Mutating a nanobody against a Parcubacteria GST N-terminal domain-containing protein

The surface covered by the nanobody ran from the end of a helix, through a glycine-containing loop, to the exposed edge of a β-strand. It offered small hydrophobic patches, free backbone groups and several charged side chains. The target was a GST N-terminal domain-containing protein from the Parcubacteria group, possibly just one domain of it.

Target sequence: MLTLYLQPFCHYCERVLRFISEHELSVHTKDISREASVATELIALGGKRQVPYLIDETAGVSMYESADIIEYLKTHYVH

Starting nanobody: EVQLVESGGGLVQAGGSLRLSCAASGFTIPPDIMYWYRQAPGKEREWVAAISLGGDTYYADSVKGRFTISRDNSKNTVYLQMNSLKPEDTAVYYCNVGFYLTETVMRHYWGQGTQVTVSS

Folding the sequences together gives this model.
């Protein structure tokens, strides 16, 4: 299961969302601006309040940085 | 080979307490972050608490004020003290440890879980 943490008006988040849409990937999203608890969860999971942040639970990895996220999705989920 | 072994689960009445432990082995450096998750029947696994190597702690809203996470780096062990338990806390509890592979990428390892059952 893939989960992407993001927020509105985030250009880097939009780059990742566009890539996801273009390749029809299945990704759950969590918006850190909707509830303070989601932002706290992000910090706890990754260590800092920064978006976008990707979790791949099945593969057992997580990562910051839109460029790294896009490359990871491309390599592992796009054929 | 990284291994995580949870213990301390069991049956307890509502309002009671349990302390979970997770002993981690098979690595030469302490985990950067240690976590507790739980999975109730018919639900997705959810994050419960985390503790960083520096000792910063984080909690899901549903457990704040009732649960306390701690770690003993000399034993590579993470603990979850669970007080004021509710039937809604009934779940399999998993520990997870994270290691940074790069500045931006973390590798995670899971334990097999320990059952906590809270009766009304």
């Amino acid at each position: 299961m893939l989960t992407l943490y993001l927020q509105p008006f985030c250009h880097y988040c939009e780059r990742v969302l566009r890539f996801i849409s273009e390749h029809e990937l299945s990704v759950h999203t969590k918006d850190i601006s909707r509830e303070a608890s989601v932002a706290t969860e992000l910090i706890a999971l990754g260590g800092k309040r920064q978006v976008p942040y990707l979790i791949d639970e099945t593969a057992g990895v997580s990562m910051y940085e839109s460029a790294d996220i896009i490359e990871y999705l491309k390599t592992h989920y796009v054929h | 080979e990284v291994q995580l072994v949870e213990s301390g689960g069991g049956l307890v009445q509502a309002g009671g307490s349990l302390r979970l432990s997770c002993a981690a082995s098979g690595f030469t450096i302490p985990p950067d972050i240690m976590y507790w998750y739980r999975q109730a029947p018919g639900k997705e696994r959810e994050w419960v608490a985390a503790i960083s190597l520096g000792g910063d702690t984080y909690y899901a809203d549903s457990v704040k004020g009732r649960f306390t996470i701690s770690r003993d780096n000399s034993k590579n062990t993470v603990y979850l003290q669970m007080n004021s338990l509710k039937p809604e806390d009934t779940a399999v509890y998993y520990c997870n440890v994270g290691f940074y592979l790069t500045e931006t990428v973390m590798r995670h390892y899971w334990g097999q879980g320990t059952q906590v059952t809270v009766s009304s």

All structures and outcomes here were computed, and none was checked by experiment. Numbering runs sequentially along each chain and follows no antibody scheme.

In the starting model, the binder's Tyr35, Trp47, Ala50 and Tyr58 covered the target helix around Ile43, Ala44 and Leu45. CDR3 lay along the target strand, pairing backbone to backbone with Gly60, Ser62 and Tyr64, while framework Arg45 formed a salt bridge with target Glu57. Each step mutated the best design so far, called the parent sequence.

Step 1 combined Y58T and Y100I. Tyr58 in CDR2 had rested against target Ile43 and Ala44, and Tyr100 in CDR3 had hydrogen-bonded to the backbone of target Gly46. Introducing the pair was predicted to weaken binding. The variant could not be placed reliably on the target. Threonine may have been too short to cover the helix, but the two effects could not be separated.

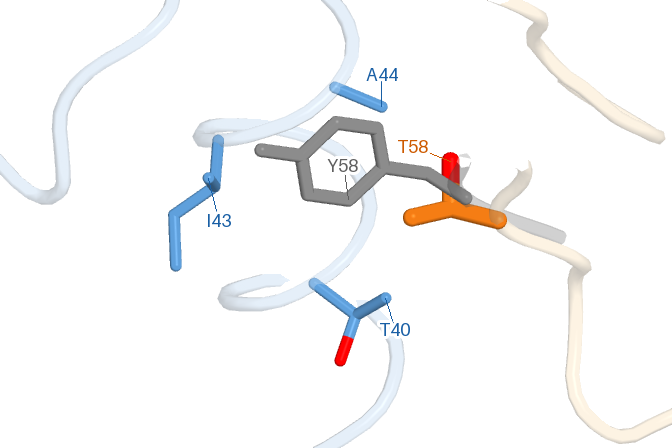
Y58T beside target Thr40, Ile43 and Ala44, with the old side chain gray, the new one orange and target residues blue. Here and below, any dashes link polar atoms that lie close in one sampled model; the text follows the consensus of the predictions, so the two can differ.

Step 2 made S52D, G55L and Y100K. Neither CDR2 residue had touched the target consistently, whereas Tyr100 had its bond to Gly46. Versus the parent sequence, this variant was predicted to bind about equally well, and it was not kept. None of the new side chains made lasting contact. Binder Tyr35 gained a hydrogen bond to the backbone of target Ala44, while binder Ala50 lost contact with that residue. The bond from Tyr100 seemed dispensable, unless other changes had compensated.

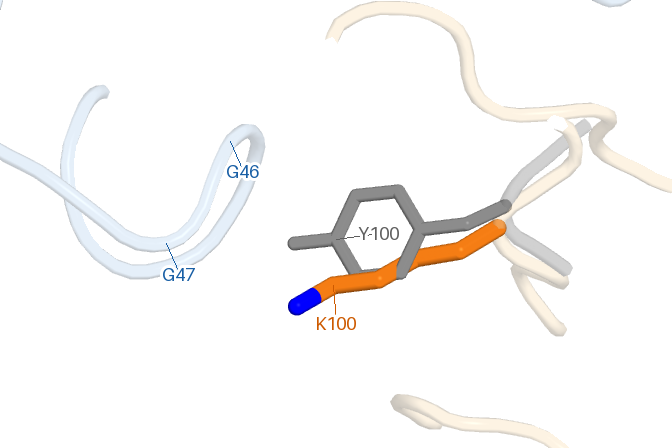
Y100K near target Gly46 and Gly47.

Step 3 paired Y35W with Y58F. Tyr35 in CDR1 had leaned on target Leu45 and hydrogen-bonded to its backbone, and Tyr58 had covered Ile43 and Ala44. The pair appeared detrimental to predicted binding. No dependable complex emerged. Tryptophan is bulkier than tyrosine and lacks its hydroxyl, a plausible problem beside Leu45, though neither mutation was tested alone.

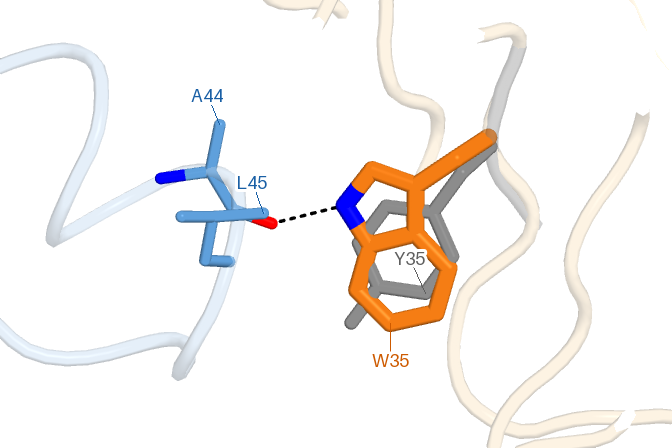
Y35W beside target Ala44 and Leu45.

Step 4 tried Y58T with T104V. Besides the helix contact of Tyr58, this involved CDR3 Thr104, which had paired with the backbone of target Tyr64, lain against Tyr64 and Glu65, and hydrogen-bonded to Asp68. With both introduced, binding was expected to weaken. The binding geometry was uncertain. Valine has threonine's shape without its hydroxyl, which may have suited this polar patch poorly, but Y58T could also have explained the loss.

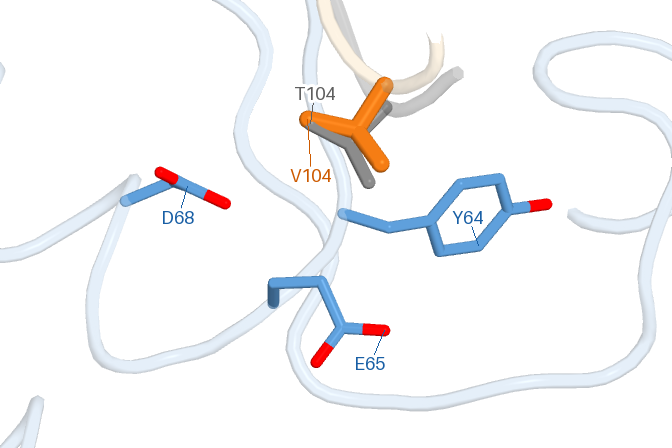
T104V among target Tyr64, Glu65 and Asp68.

Step 5 introduced I33V, Y58R and T104V. Ile33 in CDR1 had only grazed target residues Ala44 to Gly47, while Tyr58 and Thr104 held the helix and strand, respectively. The variant was probably a weaker binder than the parent sequence, by prediction. Its position on the target was unresolved. A flexible, charged arginine seemed a poor substitute for a ring on Ile43 and Ala44, although the blame could not be assigned.

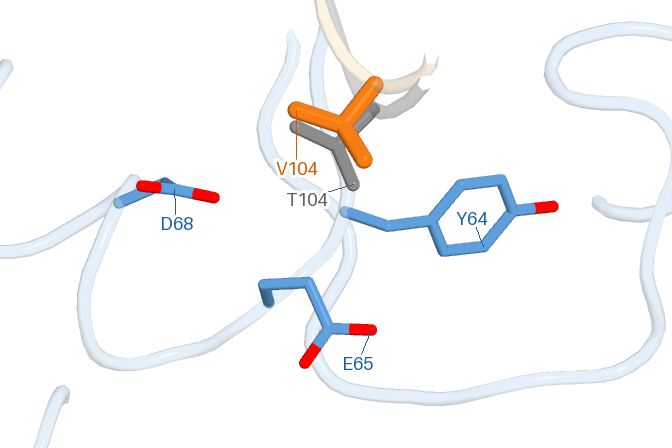
T104V, from the triple variant, with target Tyr64, Glu65 and Asp68.

Step 6 made Y58I, Y59G and T104G. Tyr59 in CDR2 had just brushed target Thr40, next to the helix contact of Tyr58, and Thr104 had sat at Tyr64. The set appeared strongly detrimental to modelled binding. No trustworthy arrangement was found. The glycines removed side chains and may have loosened the backbone as well, including a stretch that paired with the target.

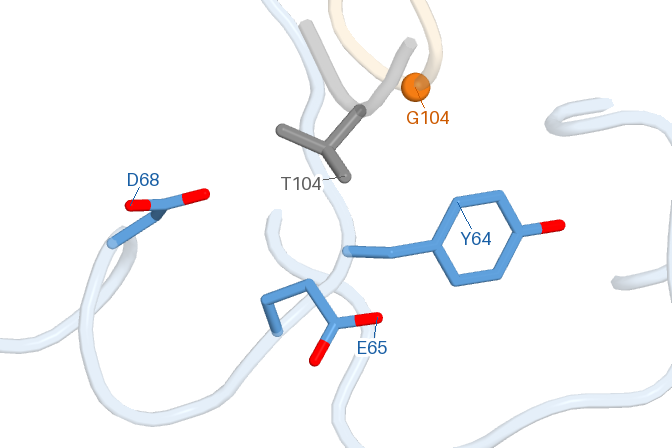
T104G near target Tyr64, Glu65 and Asp68.

Step 7 changed CDR3 with Y100S, M106Q and R107F. Tyr100 had bonded to target Gly46, Met106 had paired with the backbone of Ser62, and Arg107 had bonded to the backbone of Ala59. Introducing them was predicted to weaken binding greatly. There was no reliable complex to inspect. Phenylalanine cannot donate arginine's side-chain hydrogen bonds, which offered one possible cause.

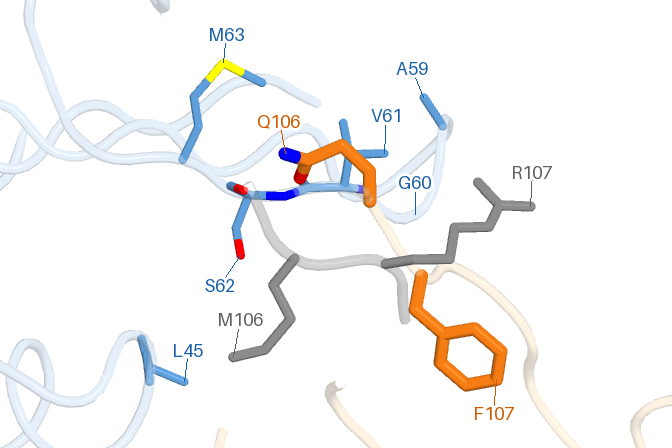
M106Q and R107F laid onto the earlier design's pose, with target Leu45 and Ala59 to Met63.

Step 8 combined I33F, T104D and M106L. Ile33 had been marginal at the helix end, while Thr104 and Met106 had paired with target Tyr64 and Ser62. This variant was predicted to be a much stronger binder, and it became the parent sequence. Phe33 settled against target Gly47, where the absence of a side chain can let a ring lie close. Asp104 formed a salt bridge with target Lys48, and both backbone pairings survived. The new contacts plausibly outweighed the lost bond to Asp68 and the repulsion from nearby Glu65 and Asp68, but no single mutation could take the credit.

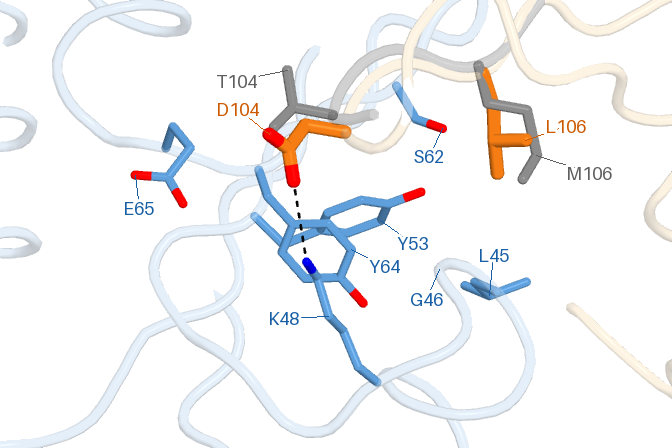
T104D and M106L with target residues including Lys48, Ser62, Tyr64 and Glu65.

Step 9 tried F33M, Y59H and H108K. Phe33 had covered target Gly47, and Tyr59 had no stable contact. His108 in CDR3 had paired with the backbone of Gly60, rested on Gly60 and Val61, and hydrogen-bonded to Ser62. The mutations appeared highly detrimental in the prediction. The complex was poorly defined, perhaps because flexible chains had replaced two well-seated rings.

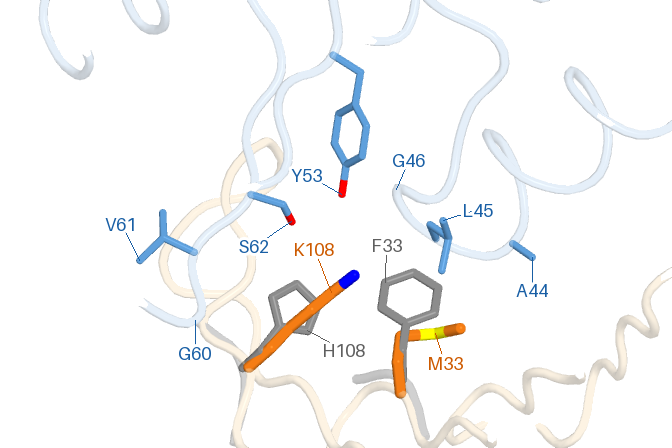
H108K and F33M with target residues including Leu45, Gly46, Gly60, Val61 and Ser62.

Step 10 paired Y58F with Y100L. Tyr58 still lay on target Ile43 and Ala44, but Tyr100 now only skimmed Gly46. With these introduced, binding was predicted to improve, and both were carried forward. Phe58 kept the helix contacts, and Leu100 had no steady partner. The ring at 58 apparently sufficed without a hydroxyl, which made Y35W the likelier culprit in step 3. The contacts did not explain the gain itself.

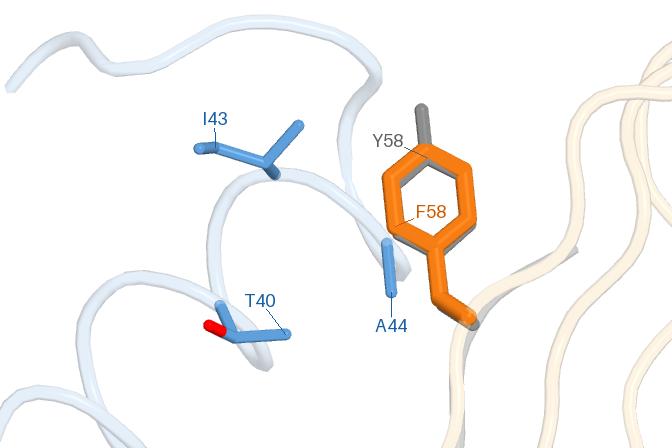
Y58F beside target Thr40, Ile43 and Ala44.

Step 11 made F33L and V105I. Phe33 had lain on target Gly47, and Val105 in CDR3 against Met63. Versus the parent sequence, the variant was computed to be a far weaker binder. Ile105 retained Met63, whereas Leu33 lost Gly47 and only grazed Ala44 to Gly46. This pointed toward a need for the flat ring at 33, though the extra bulk at 105 could have contributed.

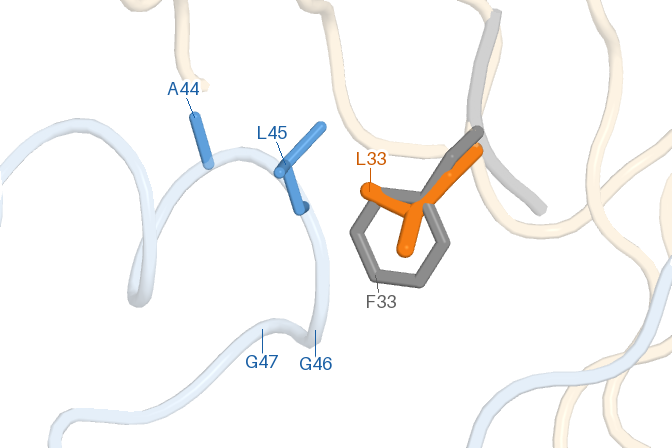
F33L near target Ala44, Leu45, Gly46 and Gly47.

Step 12 introduced Y35R and R107E. Tyr35 had held target Leu45, and Arg107 had touched Gly60 and hydrogen-bonded to the backbones of Ala59 and Gly60. The pair appeared very detrimental to predicted binding. No credible placement resulted. Glutamate cannot donate hydrogen bonds to backbone carbonyls, and arginine at 35 would have put a charge against a leucine, so either could have been responsible.

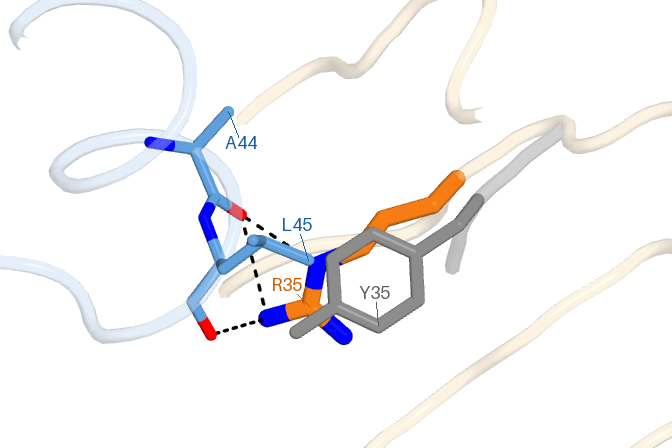
Y35R beside target Ala44 and Leu45.

Step 13 tested L100K alone, at a position where leucine had made no consistent target contact. Introducing it was predicted to improve binding, and the variant became the parent sequence. Lys100 made no lasting contact either, so the contacts did not account for the result. Lysine might have suited an exposed position or the target's overall negative charge, although the variant carrying it in step 2 had shown no net gain.

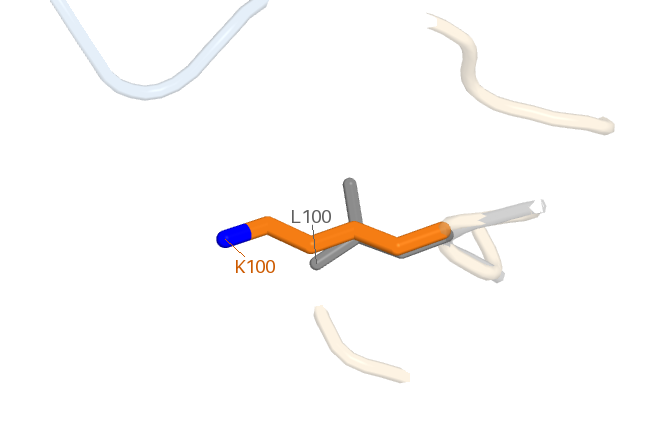
L100K, with no target residue close enough to be drawn.

Step 14 combined F33V, Y35H and H108Y. The old residues had engaged target Gly47, Leu45 and the Gly60 to Ser62 stretch, respectively. The variant was modelled as a much weaker binder than the parent sequence. Val33 merely brushed Ala44, and His35 touched Ala44 and Leu45 without the hydrogen bond. Tyr108 reached Ile55 and the backbone of Asp56 but lost the bond to Ser62. Binder Trp47 gained target Thr40 and lost Leu45, while binder Ala50 and Trp110 lost Ala44 and Glu57. The new contacts seemed to have come at the cost of the wider fit.

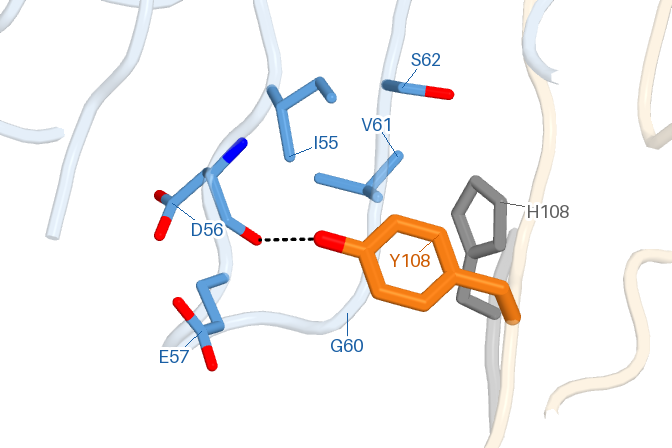
H108Y with target Ile55, Asp56, Glu57, Gly60, Val61 and Ser62.

Step 15 made V105Y and R107G. Val105 by then had only slight contact with target Val61 to Met63, and Arg107 had bonded to the backbones of Ala59 and Gly60. The mutations appeared severely detrimental to computed binding. The binder could not be positioned with any certainty. Glycine may have freed the loop from its anchor, or tyrosine may have crowded the strand.

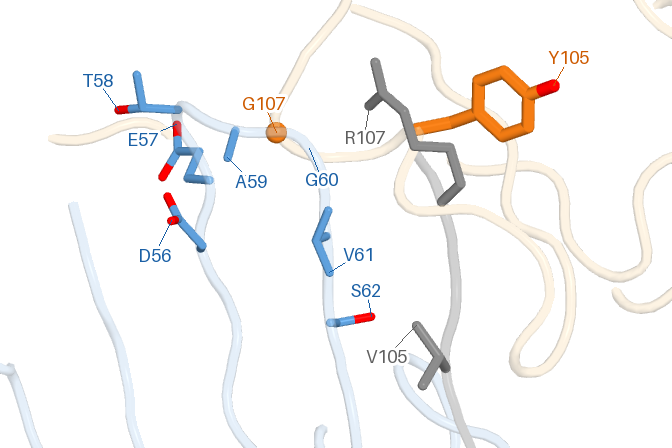
V105Y and R107G laid onto the earlier design's pose, with target Asp56 to Ser62.

Step 16 paired Y35V with F58N, replacing the rings that had rested on target Leu45 and on Ile43 and Ala44. With both introduced, binding was expected to weaken sharply. Val35 still touched Leu45 but made no hydrogen bond, and Asn58 kept only Ala44. Binder Arg107 also lost its bond to Gly60. The smaller side chains probably covered too little of the helix.

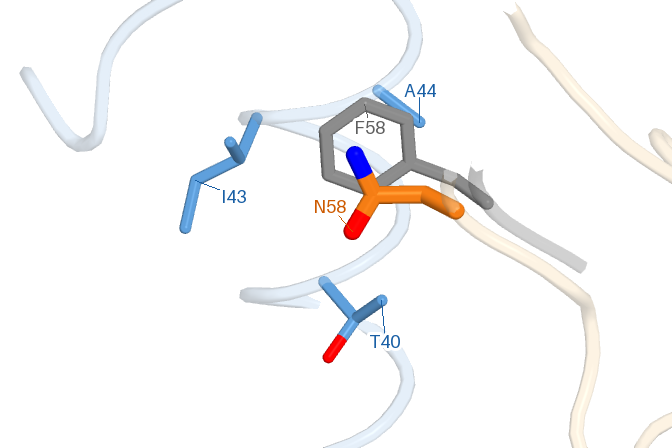
F58N beside target Thr40, Ile43 and Ala44.

The best design overall came from step 13 and carried I33F, Y58F, Y100K, T104D and M106L. It was predicted to bind far better than the starting nanobody, with a confidently modelled interface.

Final nanobody: EVQLVESGGGLVQAGGSLRLSCAASGFTIPPDFMYWYRQAPGKEREWVAAISLGGDTFYADSVKGRFTISRDNSKNTVYLQMNSLKPEDTAVYYCNVGFKLTEDVLRHYWGQGTQVTVSS

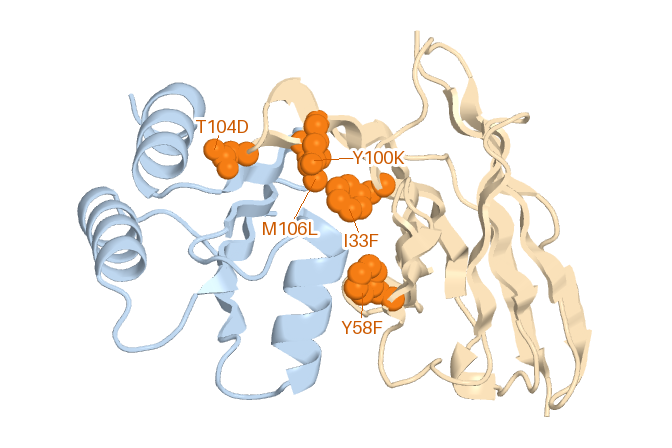
The whole final complex, with the target pale blue, the binder pale orange and side chains that differ from the start as orange spheres.

On the target's helix and adjoining loop, the predictions favored aromatic cover: binder Phe33 on Gly47, Tyr35 on Leu45 with a hydrogen bond to its backbone, and Phe58 on Ile43 and Ala44, supported by Trp47 and Ala50. Along the strand, they favored backbone pairing from binder positions 104, 106 and 108, with aspartate at 104 reaching target Lys48, leucine at 106 and histidine at 108 bonding to Ser62. Binder Arg107 supplied hydrogen bonds to the backbone of Ala59 and Gly60, and Arg45 a salt bridge to Glu57. Position 100 needed no direct contact and did best as lysine.

The predictions disfavored variants with non-aromatic residues at 58, a replacement for Phe33, Tyr35, Arg107 or His108, valine or glycine at 104, or more bulk at 105. Because those mutations all came in combinations, the evidence was firmer for the overall pattern than for any one position.